# Design review of a nanobody against a secreted protein

The target is a secreted protein, or possibly one domain of it: MLRYVLIPFLGLAGPFAAHAADPVIEQATAEPSGDTWRFSVTISHPDTGWEHYADGWRVLDMAGNELGLRVLAHPHVNEQPFTRSLAGVRLPAGTTQVQIQARCNLDGWAATTTVIDLH

The starting nanobody, numbered sequentially along its chain, is: QLQLVESGGGLVQPGGSLRLSCEASGFTLSDYDVAWYRQAPGKQRELVAFISIKGIIHYADSVKGRFTISRDNAKNTVYLQMNSLRPEDTAIYYCAKFDEYNGIDDEDYWGKGTPVTVSS

Predicted structure:
């Protein structure tokens, strides 16, 4: 296992500043499964109900292209943090890192991502 | 072998109606939360309607009062009745099941979608 520094925010300021209501990625792991990968992501967010909840997370390549989407189907007001998985994600050959980005229904995709080293 | 098959999409004029069906095979659909999502080209997939195992229902604001989600357990099917359709409802409509109850991996399962086009 390579020890890679997880930098959820790459030091960019200004237009990409994190929002206080963005979901927080508490843990993220990836495991190979045959020709695909399985991702498990633990998120916290101050869900209040259908008006404001974490409603998904996605796997991005390092260029920001979406490789997989895990929809979070309903609010988790009292069940924070929580973990969900996405299986069957195909990664291009030679992929060594991906990013996880969460979203909520009100604010959209979080300003920062979490990098997973796949070694 | 699990399947979710959406049907009932098509071309309809503004103000018209369609009824989408999501029929499950290989498992009992009433054991899962079910939602309809839609995706227009170049846009993110968005929630349309949700129905829990216990029958708790939620609609996106954009469809409230126009769309109705329901279950028919005898037919292992979930429906989306779409009335007063508008051009902005044009999308591919997906049915999905979720096992949020146990938090078990691989429990989100998606159909292939049924296209809906609302235009003059």
């Amino acid at each position: 296992m390579l020890r890679y520094v997880l930098i959820p925010f790459l030091g960019l300021a200004g237009p990409f500043a994190a929002h206080a209501a963005d979901p927080v990625i508490e843990q993220a792991t990836a495991e190979p499964s045959g020709d695909t990968w399985r991702f498990s992501v633990t998120i916290s967010h101050p869900d209040t109900g259908w008006e404001h909840y974490a409603d998904g997370w996605r796997v991005l390549d390092m260029a920001g292209n979406e490789l997989g989407l895990r929809v979070l189907a309903h609010p988790h007001v009292n069940e924070q943090p929580f973990t969900r998985s996405l299986a069957g994600v195909r990664l291009p050959a030679g992929t060594t890192q991906v990013q996880i980005q969460a979203r909520c229904n009100l604010d959209g995709w979080a300003a920062t991502t979490t990098v997973i080293d796949l070694h | 072998q699990l399947q979710l098959v959406e049907s009932g999409g098509g071309l309809v004029q503004p103000g018209g109606s369609l009824r989408l069906s999501c029929e499950a095979s290989g498992f009992t659909l009433s054991d899962y939360d079910v939602a309809w999502y839609r995706q227009a080209p170049g846009k993110q997939r968005e929630l349309v309607a949700f129905i829990s195992i216990k029958g708790i229902i939620h609609y996106a604001d954009s469809v409230k009062g126009r769309f109705t989600i329901s279950r028919d357990n005898a037919k292992n099917t979930v429906y989306l009745q779409m009335n007063s359709l508008r051009p902005e409802d044009t999308a591919i409509y997906y049915c999905a099941k979720f096992d949020e109850y146990n938090g078990i991996d691989d429990e989100d399962y998606w159909g292939k979608g049924t296209p809906v086009t609302v235009s003059s």

All structures and binding effects here are computed predictions and, however plausible, have not been measured.

## 1. Aspartate 105 to asparagine

The first replacement removes a negative charge from the binder's CDR3, where Asp105 has no lasting contact with the target. Predicted binding is improved, and the variant becomes the working design. Asn105 has no lasting partner either, so direct contacts do not explain the gain.

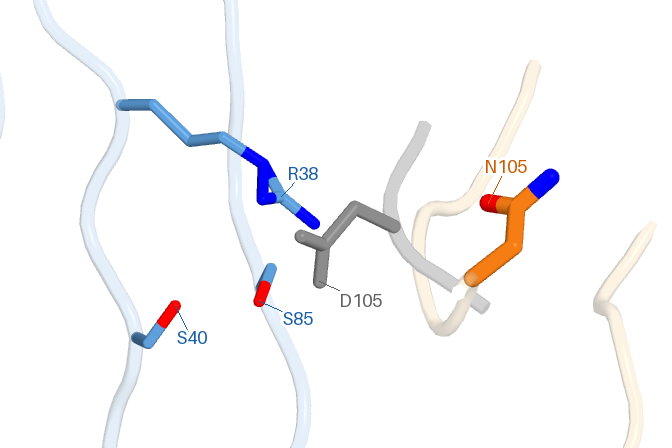
Aspartate 105 to asparagine, with the old side chain in gray, the new one in orange, and target Arg38, Ser40 and Ser85 in blue. Each close-up shows one of several predicted models, with close polar atoms joined by dashes; the text follows the consensus of the predictions, so the two can differ.

## 2. Histidine 58 to methionine

His58 in CDR2 rests against target Trp50. With methionine in its place, computed binding goes down, so histidine stays.

Met58 still meets Trp50, but the binder shifts. Its Asp106 loses bonds to target Arg38, Arg70 and Ser85, while its residues 99 and 100 pick up hydrogen bonds. The flat histidine ring may position the binder against tryptophan better than a flexible chain does.

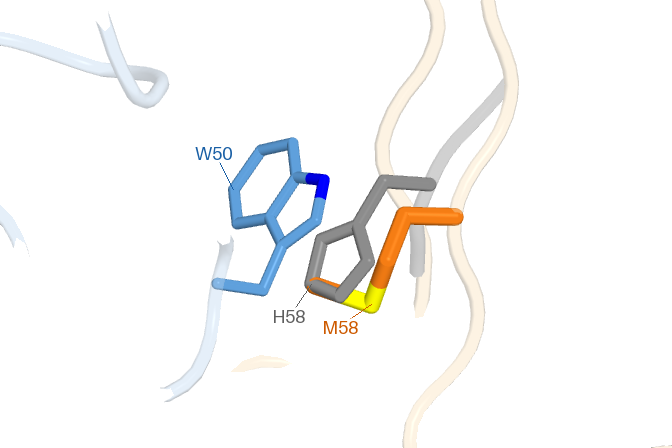
Histidine 58 to methionine, beside target Trp50.

## 3. Phenylalanine 50 to tryptophan, phenylalanine 98 to lysine and tyrosine 101 to asparagine

Phe50 in CDR2 lies against target Trp50, Ala73 and His74. In CDR3, Phe98 contacts target Ala73, and Tyr101 grazes target Glu79, Thr83 and Arg84. The combination is predicted to be severely damaging and is dropped.

The model cannot place this variant reliably. Crowding at position 50 or a charge on a nonpolar patch at 98 could be responsible, but the effects cannot be separated.

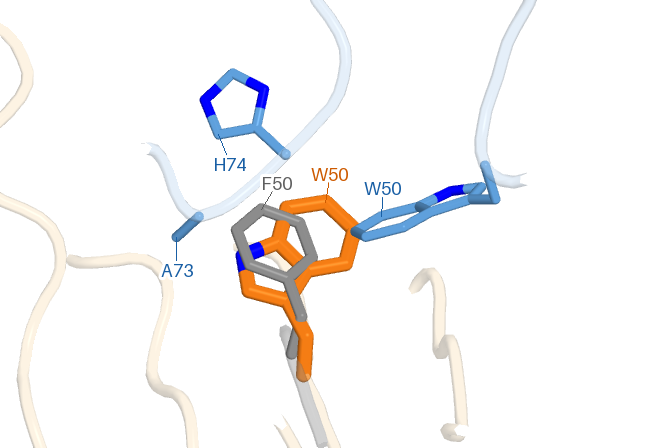
Phenylalanine 50 to tryptophan in the binder, with target Trp50, Ala73 and His74.

## 4. Aspartate 108 to glutamate

Asp108 in CDR3 lies along target Arg70 and forms a salt bridge with it. Lengthening the acid leaves predicted binding essentially unchanged, and the working design keeps aspartate. The variant adopts a different pose in which Glu108 has no stable contact, so the similar outcome does not mean the two acids do the same job.

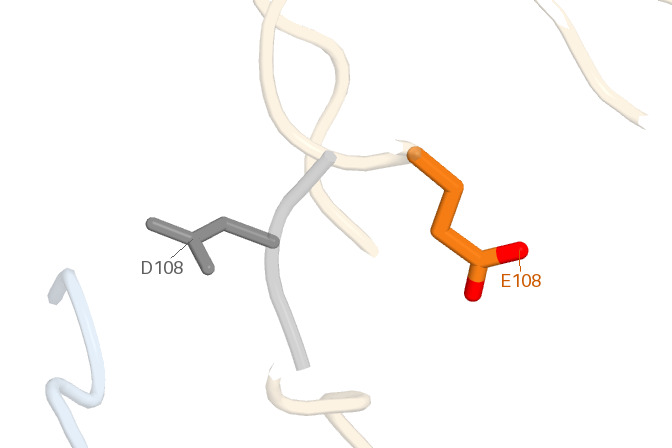
Aspartate 108 to glutamate, with the old binder superimposed on the new pose.

## 5. Aspartate 99 to serine

Asp99 in CDR3 only brushes target Arg84. Predicted affinity decreases with serine, which is not kept. Ser99 makes no persistent contact, although binder Glu100 gains a hydrogen bond to target His74. Losing negative charge near an arginine may cost more than so light a contact suggests.

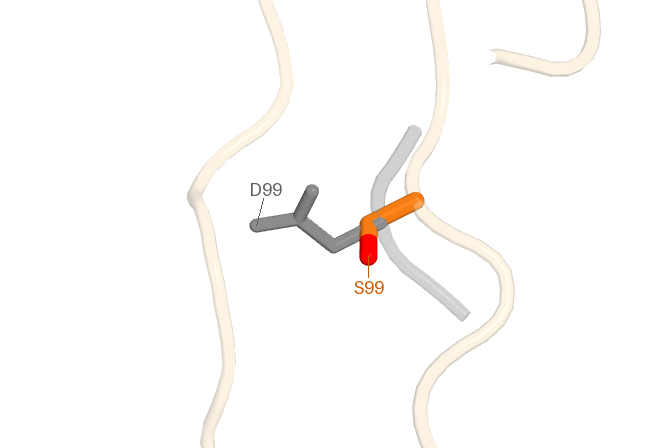
Aspartate 99 to serine in the binder.

## 6. Aspartate 106 to glycine

Asp106 in CDR3 engages the target's strands. It forms a salt bridge with Arg38, sits against Arg84, and hydrogen bonds to Arg70 and Ser85, partly through its backbone. By the model, the glycine variant is less likely to bind, and it is set aside.

Only the backbone bond to target Arg70 survives. Removing the side chain probably also loosens the loop, which would explain the lost backbone pairing with Ser85.

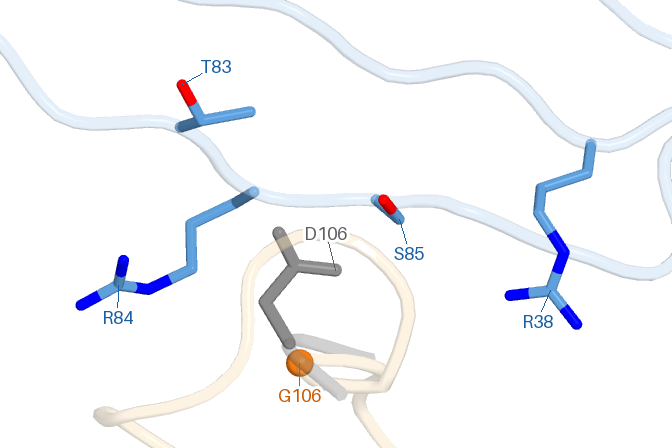
Aspartate 106 to glycine, with target Arg38, Thr83, Arg84 and Ser85.

## 7. Aspartate 106 to glutamate

This step lengthens the same aspartate, held among target Arg38, Arg70, Arg84 and Ser85, while preserving its charge. Predicted binding is reduced, and Asp106 stays.

Glu106 retains just the backbone bond to Arg70. Binder Glu107 no longer rests on target Arg38, though binder Glu100 gains a salt bridge to Arg84. Fit against the strand seems to matter more than charge at position 106.

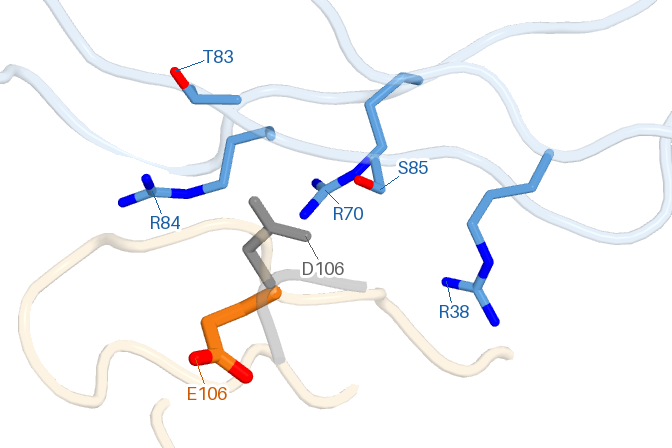
Aspartate 106 to glutamate, with target Arg38, Arg70, Arg84 and Ser85.

## 8. Lysine 54 to serine

Lys54 in CDR2 has no regular partner on the target. Serine is predicted to be tolerated, with no clear gain, and is not carried forward. It likewise makes no steady contact, which may explain the indifference. Binder Glu100 gains a hydrogen bond to target His76 and a salt bridge to Arg84, without evident benefit.

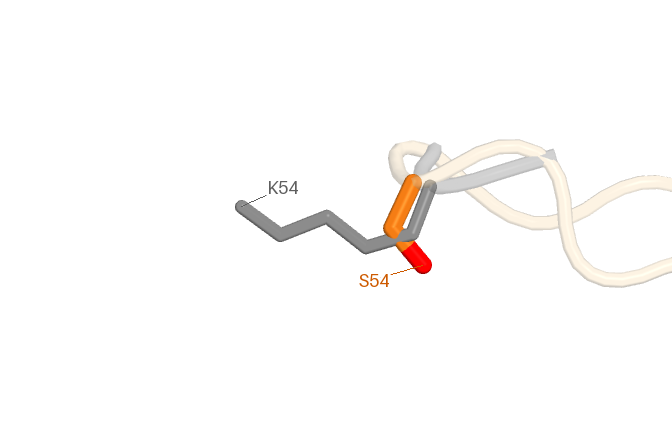
Lysine 54 to serine in the binder.

## 9. Histidine 58 to leucine, aspartate 99 to isoleucine and tyrosine 101 to glutamate

Binder His58 contacts target Trp50, while binder Asp99 and Tyr101 skim target Arg84, the tyrosine also reaching Glu79 and Thr83. Computed binding falls sharply, and all three replacements are discarded.

No dependable pose emerges. Other replacements at 58 and 99 are unfavorable alone in steps 2 and 5, so losing those residues may contribute, but no single change can be blamed.

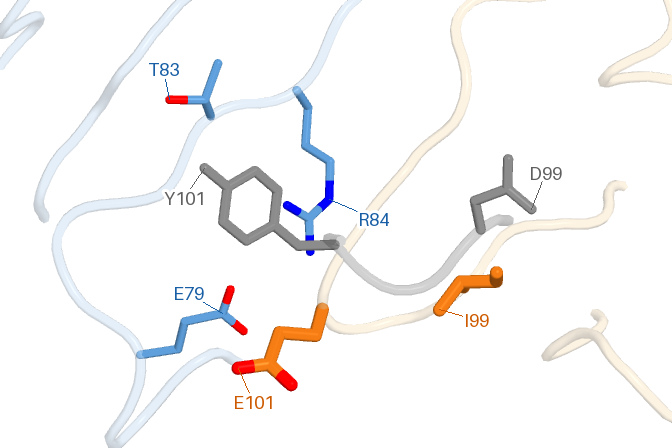
Tyrosine 101 to glutamate and aspartate 99 to isoleucine, overlaid on the earlier pose beside target Glu79, Thr83 and Arg84.

## 10. Aspartate 108 to glutamine

A longer, neutral amide replaces the aspartate that forms a salt bridge with target Arg70. Predicted affinity increases, and Gln108 enters the working design.

Glutamine still lies along Arg70 and now hydrogen bonds to the backbone of target Leu69 and Val71. Elsewhere, binder Glu100 gains a salt bridge to target Arg84, and binder Glu107 loses contact with Ser85. Unlike a carboxylate, an amide can donate hydrogen bonds as well as accept them, which probably suits this exposed backbone.

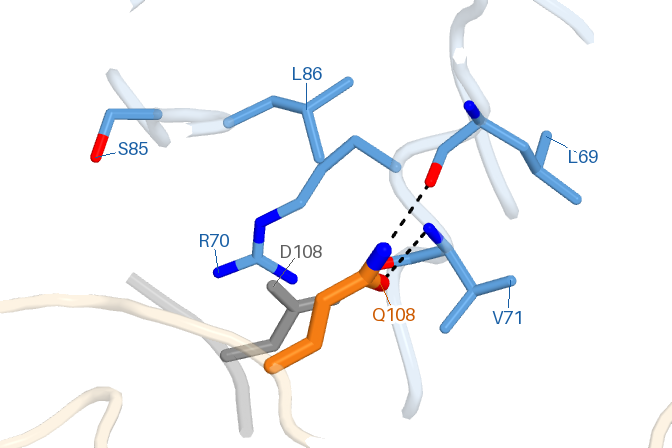
Aspartate 108 to glutamine, with target Leu69, Arg70, Val71, Ser85 and Leu86.

## 11. Glutamate 107 to aspartate

Glu107 in CDR3 forms a salt bridge with target Arg38. Computed binding holds about level with the shorter acid, so glutamate remains. Asp107 keeps the bridge and adds a hydrogen bond to target Ser85. That gain may be offset by the loss of salt bridges from binder Glu100 to Arg84 and binder Asp106 to Arg38.

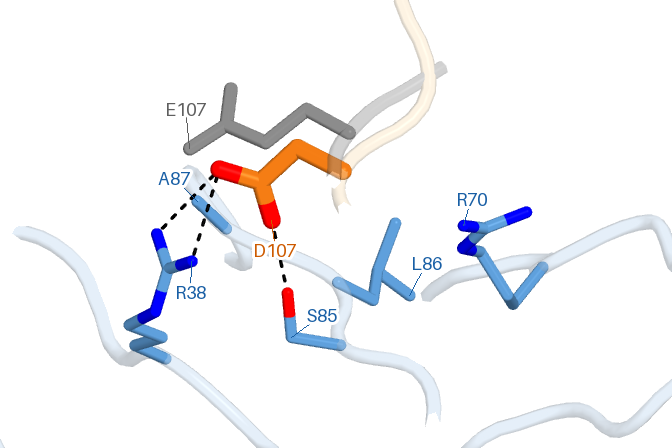
Glutamate 107 to aspartate, with target Arg38, Arg70, Ser85, Leu86 and Ala87.

## 12. Glutamate 107 to threonine

Here the acid paired with target Arg38 gives way to a small, neutral side chain. The replacement is predicted to be damaging and is not adopted.

Thr107 only grazes target Arg70. Binder Asp106 gains a backbone bond to Ser85 but loses its links to Arg38 and Arg70. Together with step 11, this suggests that charge matters more than length at position 107.

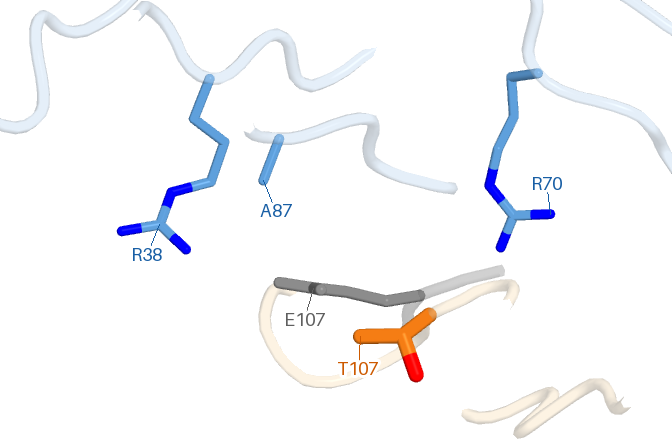
Glutamate 107 to threonine, with target Arg38, Arg70 and Ala87.

## 13. Phenylalanine 98 to serine

In the working design, Phe98 covers target Val71 and Ala73. Predicted binding is greatly reduced with serine, and the ring is retained.

Ser98 finds no stable contact, the pose shifts, and binder Glu100 and Asp106 lose their salt bridges, the latter also losing a hydrogen bond to target Ser85. The phenyl ring appears to be a hydrophobic anchor that aligns the polar part of CDR3.

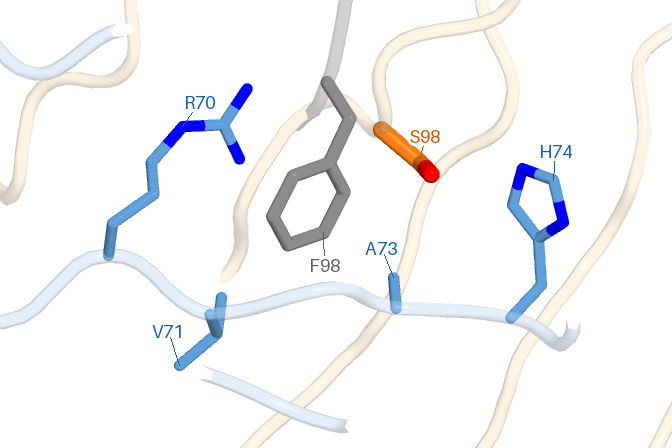
Phenylalanine 98 to serine, with target Arg70, Val71, Ala73 and His74.

## 14. Aspartate 106 to threonine

Binder Asp106 bridges to target Arg38 and also contacts Arg70, Arg84 and Ser85. With threonine, predicted affinity is about the same, and the working design does not change.

Thr106 gives up the salt bridge but stays against Arg84, hydrogen bonds to Arg70 and pairs backbone to backbone with Ser85. A short polar residue can apparently make up for the missing charge through hydrogen bonds.

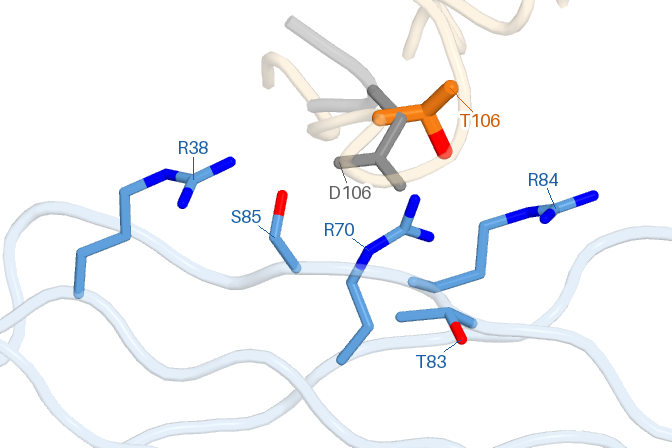
Aspartate 106 to threonine, with target Arg38, Arg70, Arg84 and Ser85.

## 15. Isoleucine 56 to aspartate, isoleucine 104 to lysine and aspartate 106 to threonine

Neither Ile56 in CDR2 nor Ile104 in CDR3 touches the target consistently, whereas Asp106 meets target Arg38, Arg70, Arg84 and Ser85. Computed binding goes up, and all three replacements join the working design.

Thr106 again pairs with the Ser85 backbone, and binder Glu107 regains contact with that serine. Asp56 has no stable partner, and Lys104 merely brushes target Arg38. Since threonine alone makes little difference, the gain presumably involves one or both of the other replacements, though their contacts do not show how.

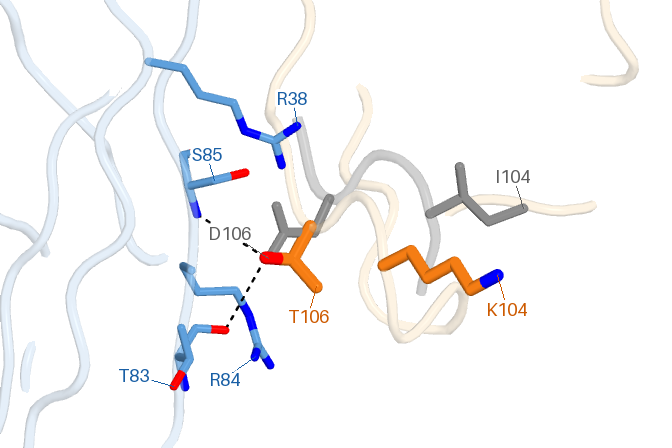
Aspartate 106 to threonine and isoleucine 104 to lysine, with target Arg38, Thr83, Arg84 and Ser85.

## 16. Glutamate 100 to glutamine, threonine 106 to glutamine and glutamine 108 to isoleucine

In CDR3, Glu100 bonds to target His74, His76 and Arg84, Thr106 engages target Arg70, Arg84 and Ser85, and Gln108 reaches the target backbone on either side of Arg70. Predicted affinity decreases, and the set is not kept.

Gln100 loses steady contact, Gln106 keeps only its backbone bond to Arg70, and Ile108 touches Arg70 without hydrogen bonding. New contacts from binder Tyr101 and Asn105 seem not to make up for these losses, whose individual costs are unknown.

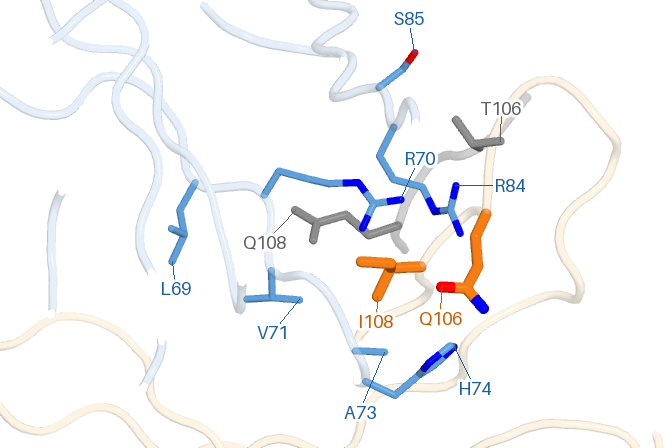
Threonine 106 to glutamine and glutamine 108 to isoleucine, with target residues including Leu69, Arg70, Val71, Arg84 and Ser85.

## 17. Phenylalanine 98 to tryptophan, threonine 106 to isoleucine and glutamate 107 to methionine

Binder Phe98 covers target Val71 and Ala73, Thr106 pairs with target Ser85, and Glu107 bridges to target Arg38. The model makes this variant far less likely to bind, so the working design stands.

Trp98 reaches only Ala73, Ile106 loses the Ser85 bonds, and Met107 rests on target Ala87 with no salt bridge. Binder Phe50 also leaves Ala73, and Glu100 loses its bonds to the target histidines. Both a bulkier ring and the loss of polar groups may contribute.

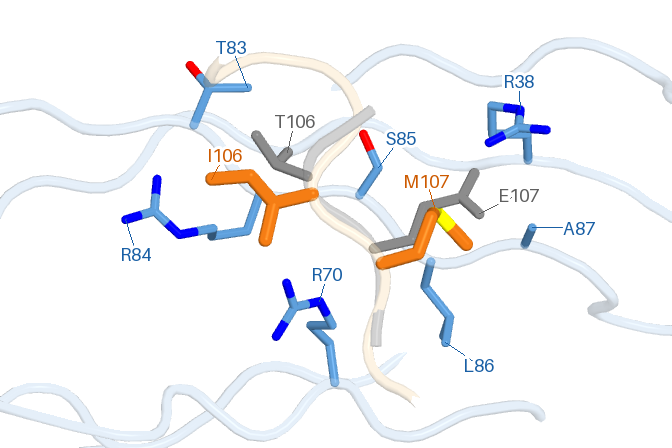
Threonine 106 to isoleucine and glutamate 107 to methionine, with target residues including Arg38, Arg70, Arg84, Ser85 and Ala87.

## The final design and what the target favors

The best design comes from step 15, and its predicted binding is greatly improved over the start. It carries Asp56, Lys104, Asn105, Thr106 and Gln108: QLQLVESGGGLVQPGGSLRLSCEASGFTLSDYDVAWYRQAPGKQRELVAFISIKGDIHYADSVKGRFTISRDNAKNTVYLQMNSLRPEDTAIYYCAKFDEYNGKNTEQYWGKGTPVTVSS

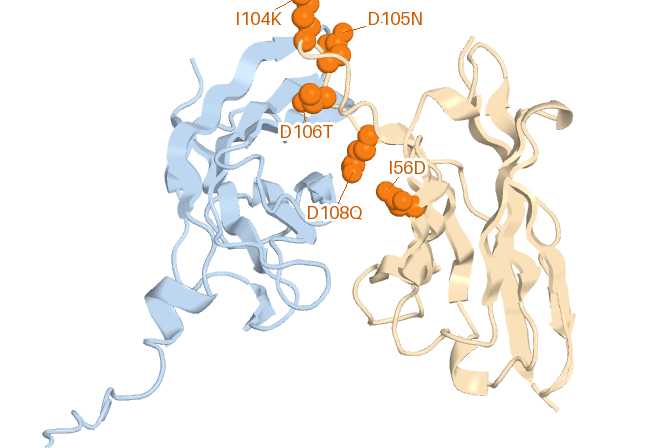
The final complex, with the target in pale blue, the binder in pale orange and side chains that differ from the start as orange spheres.

The predictions favor an aromatic core in this confidently modelled interface. Binder Phe98 covers target Val71 and Ala73, Phe50 meets target Trp50, Ala73 and His74, and His58 adds a ring against the same tryptophan. Framework contacts go untested: Tyr37 and Trp110 on target Val71, Leu47 on target Trp50, and Gln44 bonded to target Arg103.

Beside that core, they favor a polar CDR3 matched to the target's arginines and strand backbone. Position 107 suits an acid facing Arg38, 106 a short polar residue such as threonine or aspartate beside Ser85, and 108 a glutamine bonding to the backbone of Leu69 and Val71. Binder Asp99 and Asn105 are favored despite little or no contact. Binder Glu100 links target His74, His76 and Arg84, but is never replaced alone.

The predictions argue against removing the rings at 58 or 98, placing glycine or glutamate at 106, and neutralizing 99 or 107. They do not reward negative charge everywhere: at 106 and 108, a well-fitted neutral residue that hydrogen bonds matches or surpasses a salt bridge.